How does an antibody hold a surface that mixes oily, polar and charged groups? That is the problem posed by this site on a DUF1858 domain-containing protein from the Parcubacteria group, where a largely hydrophobic loop lies among helices bearing glutamates, tyrosines and a histidine. The binder is an antibody Fv, with a heavy and a light chain. Every structure and verdict here comes from prediction, not from measurement.

Target: MKITRKTKLKEIINDEKLRTILEEFGFPCLFCPHMKSEIETLEIGYVCDNYGIDDKKLIKKLNE

Starting Fv: VH: QVQLVQSGAEVKKPGSSVKVSCKASGGNFRTIIIHWVRQAPGQGLEWMGGITIFLGKTDYNQRFKGRVTITADESTSTAYMELSSLRSEDTAVYYCARSELRTRLGGPIDYWGQGTLVTVSS VL: DIVMTQTPLSLSVTPGQPASISCRSSQSLLSEFGVNLLHWYLQKPGQSPQLLIYFASNRASGVPDRFSGSGSGTDFTLKISRVEAEDVGVYYCMQAFELPLTFGQGTKLEIK

Co-folded model of the target and the binder:
Amino acid sequence: MKITRKTKLKEIINDEKLRTILEEFGFPCLFCPHMKSEIETLEIGYVCDNYGIDDKKLIKKLNE
Amino acid sequence: QVQLVQSGAEVKKPGSSVKVSCKASGGNFRTIIIHWVRQAPGQGLEWMGGITIFLGKTDYNQRFKGRVTITADESTSTAYMELSSLRSEDTAVYYCARSELRTRLGGPIDYWGQGTLVTVSS
Amino acid sequence: DIVMTQTPLSLSVTPGQPASISCRSSQSLLSEFGVNLLHWYLQKPGQSPQLLIYFASNRASGVPDRFSGSGSGTDFTLKISRVEAEDVGVYYCMQAFELPLTFGQGTKLEIK
Repeated sequence: MKITRKTKLKEIINDEKLRTILEEFGFPCLFCPHMKSEIETLEIGYVCDNYGIDDKKLIKKLNE
Repeated sequence: QVQLVQSGAEVKKPGSSVKVSCKASGGNFRTIIIHWVRQAPGQGLEWMGGITIFLGKTDYNQRFKGRVTITADESTSTAYMELSSLRSEDTAVYYCARSELRTRLGGPIDYWGQGTLVTVSS
Repeated sequence: DIVMTQTPLSLSVTPGQPASISCRSSQSLLSEFGVNLLHWYLQKPGQSPQLLIYFASNRASGVPDRFSGSGSGTDFTLKISRVEAEDVGVYYCMQAFELPLTFGQGTKLEIK
């Protein structure tokens, strides 16, 4: 249940509340065909680093 | 204003390769997918593949895999499509187009380049 | 691959009259969020395609309200309430539900 930079997107993608937080922070689409194979292996921290998202702020919000 | 500007028309011989460029402006290049779609004379639209910019990840239509290479250069906000082993049936207009990633389901393809005519003849 | 089938393939319309174009997919395009991943494009003569309708029923920016989209699952319709001369061209539906992205064959709209 503790979310970290190494948490994979597939571990949280089915939680509507957590998905809404990801969307608010500007995450790429999680349910489009271009991301289908990627959600199983992509880590939150990797997406944040590549998309310019404040990972500390996001992870704090996700664990509230 | 989002704009996609493509390189000019080309005439090629069978067996050669062509590389078409697509420069994007007026948006955030990192947050998009650049797609390549072709249209043979008098025919419909056919998706060739695309590149998810922030991942550097390409997806290809299997009927073109092995002949199509899609790349991008973030420093110039430019995508490229290279088609190899050209045949006369590859004569077509080649479009780049974009869709936005920063939505729950992804955005539609919403902006298209002007098209690049590639003519393959002996 | 998802096959997209348009009917009719050609349509000749008197100005001011309505037009209707059908698009059918070989499988459902309805996402788990209740949104249909189906888009409509118009390619006017000599031009690049342009987005008309996204997610089955939403008009793109600058598209006149005489254009409307409807349908869900596998059966979709584009309607033009009053055809104008500027509406001539080829209309395509496209599915964005899975890769490869696929288009219908196109419907050529002409003024008679």

Residues are numbered sequentially along each chain, not by an antibody scheme.

We begin in CDR-H3. Would heavy T103S tighten or loosen the grip on the target?

Result: Neither, likely; predicted binding is about the same. Threonine grazes target P28 and C29, while serine, a methyl group smaller, makes a backbone-to-backbone hydrogen bond with C29. Heavy L101 also gains contact with that cysteine, but light E32 stops resting on target F31. The starting design remains the current lead.

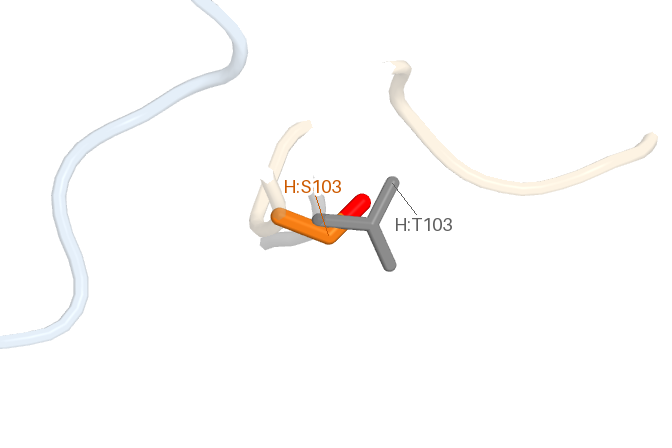
Heavy T103S, old side chain gray and new orange, with no target residue (blue in other close-ups) near enough to draw. Here and below, any dashes link polar atoms that lie close in one sampled model; a bond that most other predictions lack is treated as absent in the text.

How would you characterise the impact of heavy I33L, in CDR-H1, on the bound state?

Result: The modelled bound state is stabilised, and this becomes the current lead. Both isomers lie against target H34, and light E32 loses its packing on target F31, so the contacts do not explain the gain. Moving the branch away from the backbone may improve the fit to the histidine.

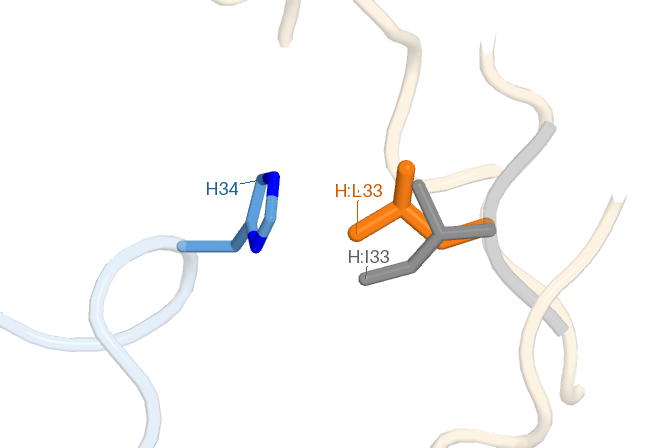
Heavy I33L beside target H34.

Would you keep or drop heavy D59T, in CDR-H2?

Result: Drop it; predicted binding suffers badly. Either residue only brushes target H34. Nearby, however, heavy K57 trades its hydrogen bond to the target H34 backbone for one to S37 and a salt bridge with E38, while heavy L105 gains contact with target F31. Perhaps the aspartate's charge holds the lysine in a more useful position.

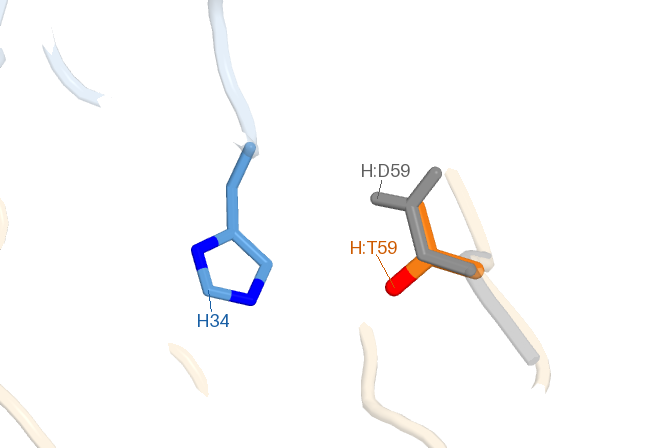
Heavy D59T beside target H34.

Would light L99N, in CDR-L3, tighten or loosen the grip?

Result: Loosen it greatly, by prediction. Leucine covers target P33 and H34; asparagine exchanges that packing for a hydrogen bond to H34, and heavy K57 loses its bond to the target backbone. A polar contact seems a poor substitute for nonpolar cover over these two rings.

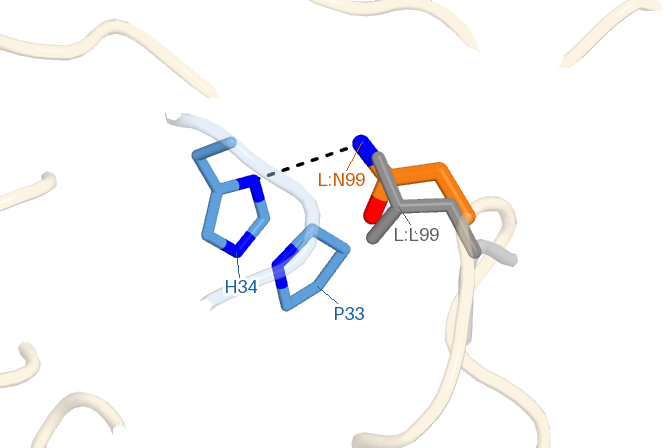
Light L99N with target P33 and H34.

What does heavy R104N, in CDR-H3, do to the bound state?

Result: It is strongly destabilised in the model. Arginine, though close to the like charge of target R19, forms a salt bridge with target E23, lies against E23 and F31, and bonds backbone to backbone with L30 and F31. Short, neutral asparagine retains only the packing on E23. The bond from heavy K57 to target H34 goes too.

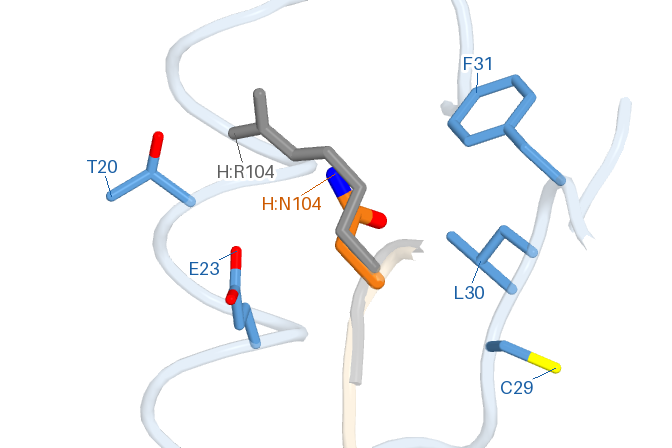
Heavy R104N with target T20, E23, C29, L30 and F31.

Is heavy R30K, in CDR-H1, one to keep or to drop?

Result: Keep it; predicted binding improves, and it joins heavy I33L in the current lead. Both residues are positive and both hydrogen-bond to target N50, so the contacts leave the advantage unexplained.

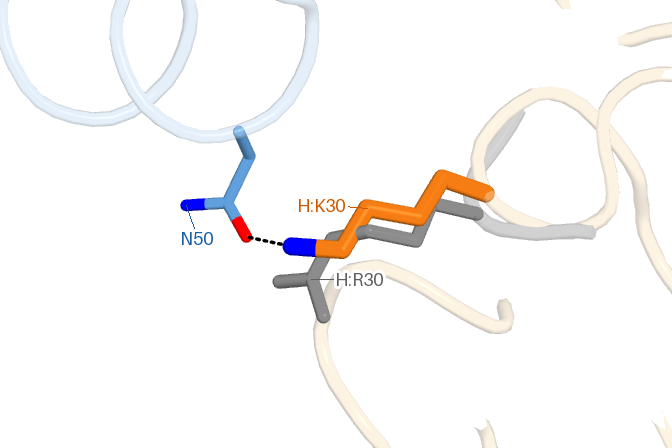
Heavy R30K beside target N50.

Would heavy H35L/L105I/G106V, spanning CDR-H1 and CDR-H3, tighten or loosen the grip?

Result: Loosen it severely, in the prediction. In the current lead, heavy H35 skims target H34, heavy L105 rests on target F31, and heavy G106 just reaches target C29 and C32. The variant cannot be placed reliably on the target, so its contacts are unknown, and this round cannot assign blame to any one mutation.

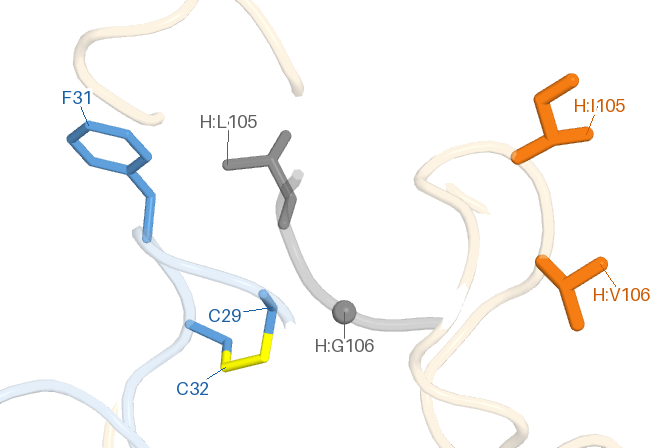
Heavy L105I/G106V laid onto the earlier design's pose, with target C29, F31 and C32.

How does the bound state respond to heavy D59N?

Result: It is predicted to be much less stable. Asparagine keeps aspartate's shape and faint contact with target H34, but lacks its charge. As with threonine, heavy K57 abandons the target H34 backbone and forms a salt bridge with E38. Two neutral replacements now suggest that the negative charge matters.

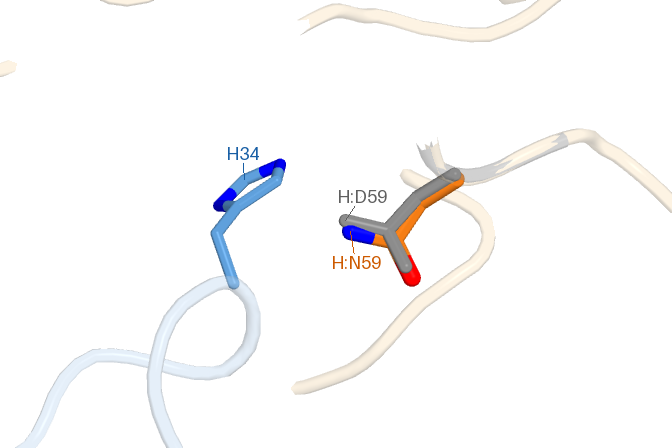
Heavy D59N beside target H34.

Would you keep the heavy R104Q variant or drop it?

Result: Drop it; computed binding suffers. Glutamine still lies against target E23 and removes the like-charge pairing with R19, but forfeits the salt bridge and the backbone bond to target F31. Heavy R102 also slips off target G26. Arginine's charge and reach appear to outweigh any repulsion.

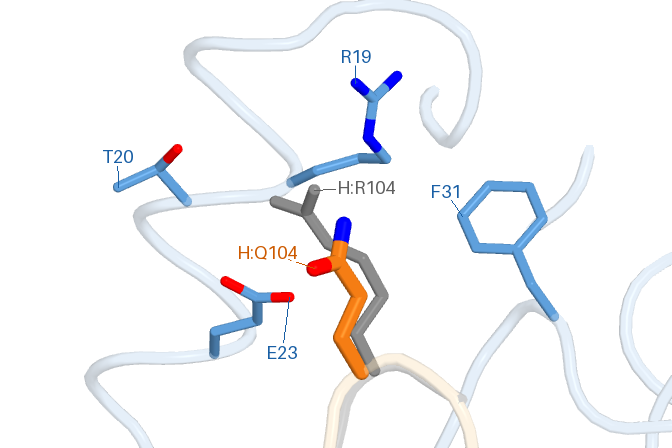
Heavy R104Q with target R19, T20, E23 and F31.

Would heavy H35L, on its own, tighten or loosen the grip?

Result: Loosen it sharply, the model says. Histidine's slight contact with target H34 gives way to no lasting contact, and heavy R102 leaves target G26. New contacts from heavy K30, F54 and L101 to target N50, Y46 and C29, respectively, do not compensate. The histidine may support the binder's own loops, a role that target contacts would not reveal.

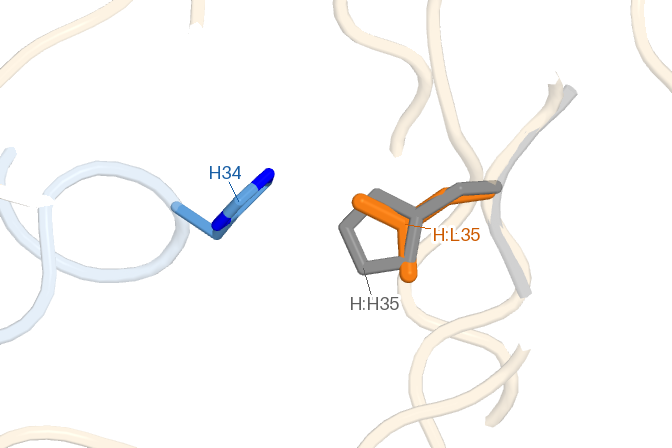
Heavy H35L beside target H34.

How would you characterise the effect of heavy L101M/T103S/I109P, all in CDR-H3, on the bound state?

Result: The computed bound state is stabilised, and all three mutations enter the current lead. Methionine preserves leucine's contact with target P28 and backbone bond to C29, and adds packing against target C29 and M35. Heavy S103 keeps the backbone bond to target C29 that threonine makes in the previous lead, while heavy position 109 stays off the target. Heavy K30 also settles against target N50. The long, flexible methionine is a plausible contributor, but no variant isolates it.

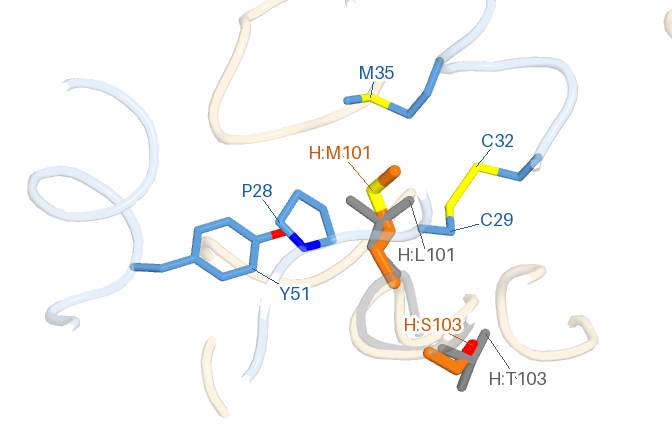
Heavy L101M/T103S with target P28, C29, C32, M35 and Y51.

Now take heavy G106V alone: keep it or drop it?

Result: Drop it; expected binding falls steeply. Valine presses on target C29 and C32, which glycine hardly reaches. New contacts appear with target H34, Y46 and Y51, but heavy M101 and K57 lose their bonds to the target backbone, and heavy L55 leaves target M35. The added bulk probably pushes the interface out of register.

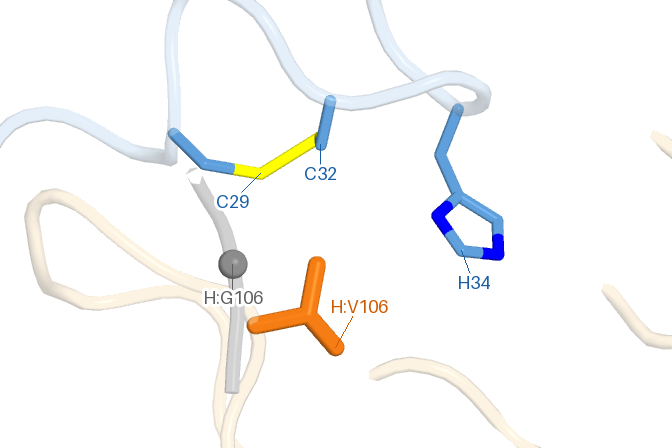
Heavy G106V with target C29, C32 and H34.

Does heavy E100P, in CDR-H3, tighten or loosen the grip?

Result: The predicted grip is far looser. Neither residue has a lasting target contact, yet heavy S103 loses its backbone bond to target C29, and heavy F54 and R102 come away from target Y46 and Y51, respectively. Heavy R104 does gain packing on target F31. Proline restricts the backbone and removes an amide hydrogen, which may reshape the loop.

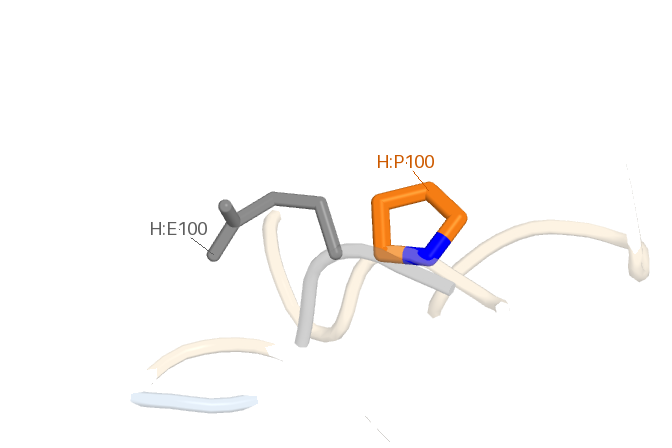
Heavy E100P, with no target residue near enough to draw.

What becomes of the bound state with heavy L105G?

Result: It is greatly destabilised in the model. Leucine lies against target F31, whereas glycine merely skirts C29 and C32. Heavy S103 loses its backbone bond to target C29, and heavy L55 its contact with target M35. Lost hydrophobic cover and a floppier loop could both contribute.

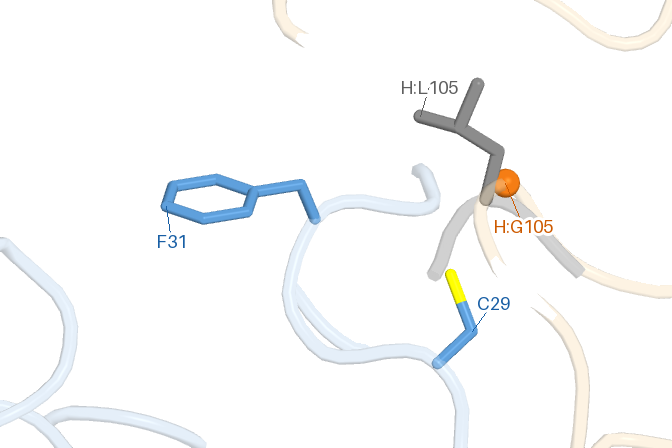
Heavy L105G with target C29 and F31.

Would you keep or drop heavy L105M combined with light E32D/L99E?

Result: Drop it; modelled binding suffers heavily. Heavy M105 gives up leucine's contact with target F31, and light D32, in CDR-L1, loses glutamate's glancing touch on that ring. Light E99 still covers target P33 and H34 and adds a hydrogen bond to H34, though burying a charge may be costly. Heavy F54 and M101 also lose packing on target M35 and C29, respectively. The three mutations' effects cannot be separated.

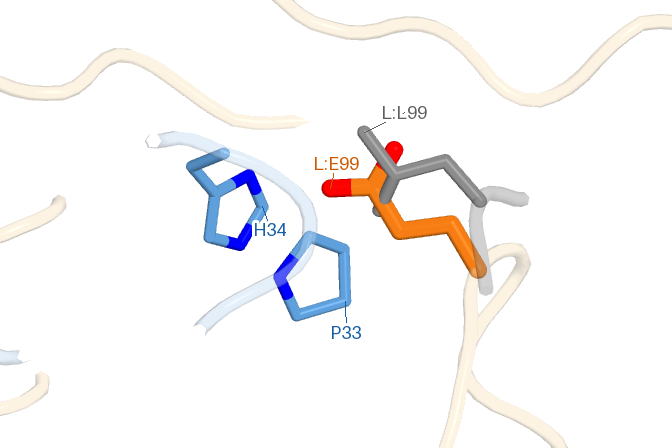
Light L99E with target P33 and H34.

Would heavy K57L, in CDR-H2, tighten or loosen the grip?

Result: Loosen it, as computed. Leucine still leans on target E38 but has no amino group to donate a hydrogen bond to the H34 backbone. Heavy F54 also parts from target M35. This supports the inference from the heavy D59 rounds that the lysine's bond is useful.

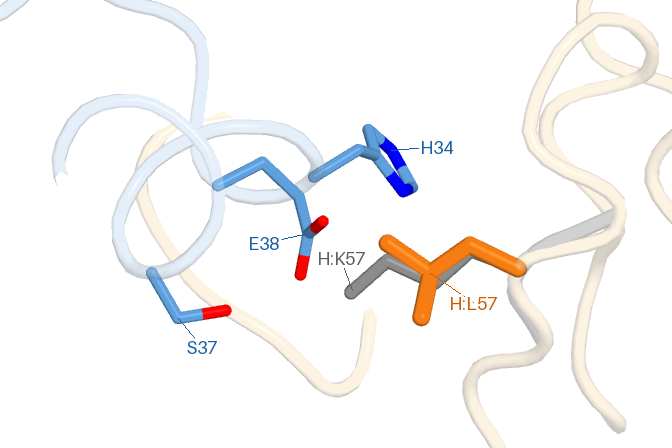
Heavy K57L with target H34, S37 and E38.

How does heavy F54V/S103F, together with light E32Y, affect the bound state?

Result: It is predicted to be strongly destabilised. In CDR-H2, heavy F54 spans target P28, M35, Y46, N50 and Y51; valine reaches only N50 and Y51. Heavy F103 lacks serine's backbone bond to target C29, and light Y32 finds no stable partner. Heavy K30 and T31 also let go of target N50 and Y51. Losing the broad aromatic ring is a likely cost, but the other mutations may share the blame.

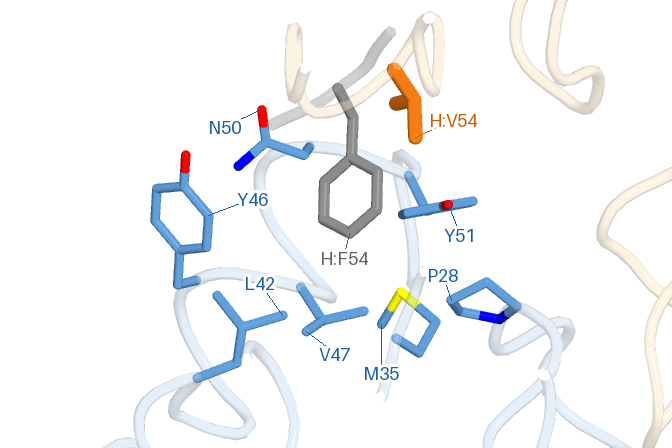
Heavy F54V with target P28, M35, L42, Y46, V47, N50 and Y51.

The best design overall carries heavy R30K/I33L/L101M/T103S/I109P and an unchanged light chain. Its interface is modelled with confidence, and its predicted binding is far better than that of the start.

Final Fv: VH: QVQLVQSGAEVKKPGSSVKVSCKASGGNFKTILIHWVRQAPGQGLEWMGGITIFLGKTDYNQRFKGRVTITADESTSTAYMELSSLRSEDTAVYYCARSEMRSRLGGPPDYWGQGTLVTVSS VL: DIVMTQTPLSLSVTPGQPASISCRSSQSLLSEFGVNLLHWYLQKPGQSPQLLIYFASNRASGVPDRFSGSGSGTDFTLKISRVEAEDVGVYYCMQAFELPLTFGQGTKLEIK

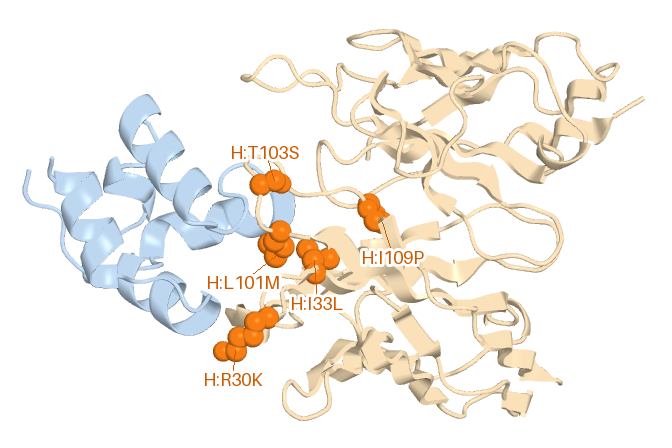
The final complex, target pale blue and binder pale orange, with side chains that differ from the start as orange spheres.

So what does this target want? The predictions favor nonpolar cover: aromatic heavy F54 across target P28, M35 and the tyrosines, heavy L33 and light L99 on target H34, and heavy L105 on target F31. Flexible heavy M101 fits against target P28, C29 and M35, though its evidence is shared with heavy S103 and P109.

They also favor well-placed charges: lysine at heavy 30 for target N50, arginine at heavy 104 for target E23, and lysine at heavy 57 for the target H34 backbone, apparently supported by heavy D59. CDR-H3 should keep its backbone bonds to target C29 and F31.

They discourage neutralising heavy 57, 59 or 104, putting a polar residue at light 99, and stripping the side chain from heavy 105. Leucine at heavy 35, proline at heavy 100 and valine at heavy 106 also fare badly, a warning that a residue with little target contact is not necessarily free to change.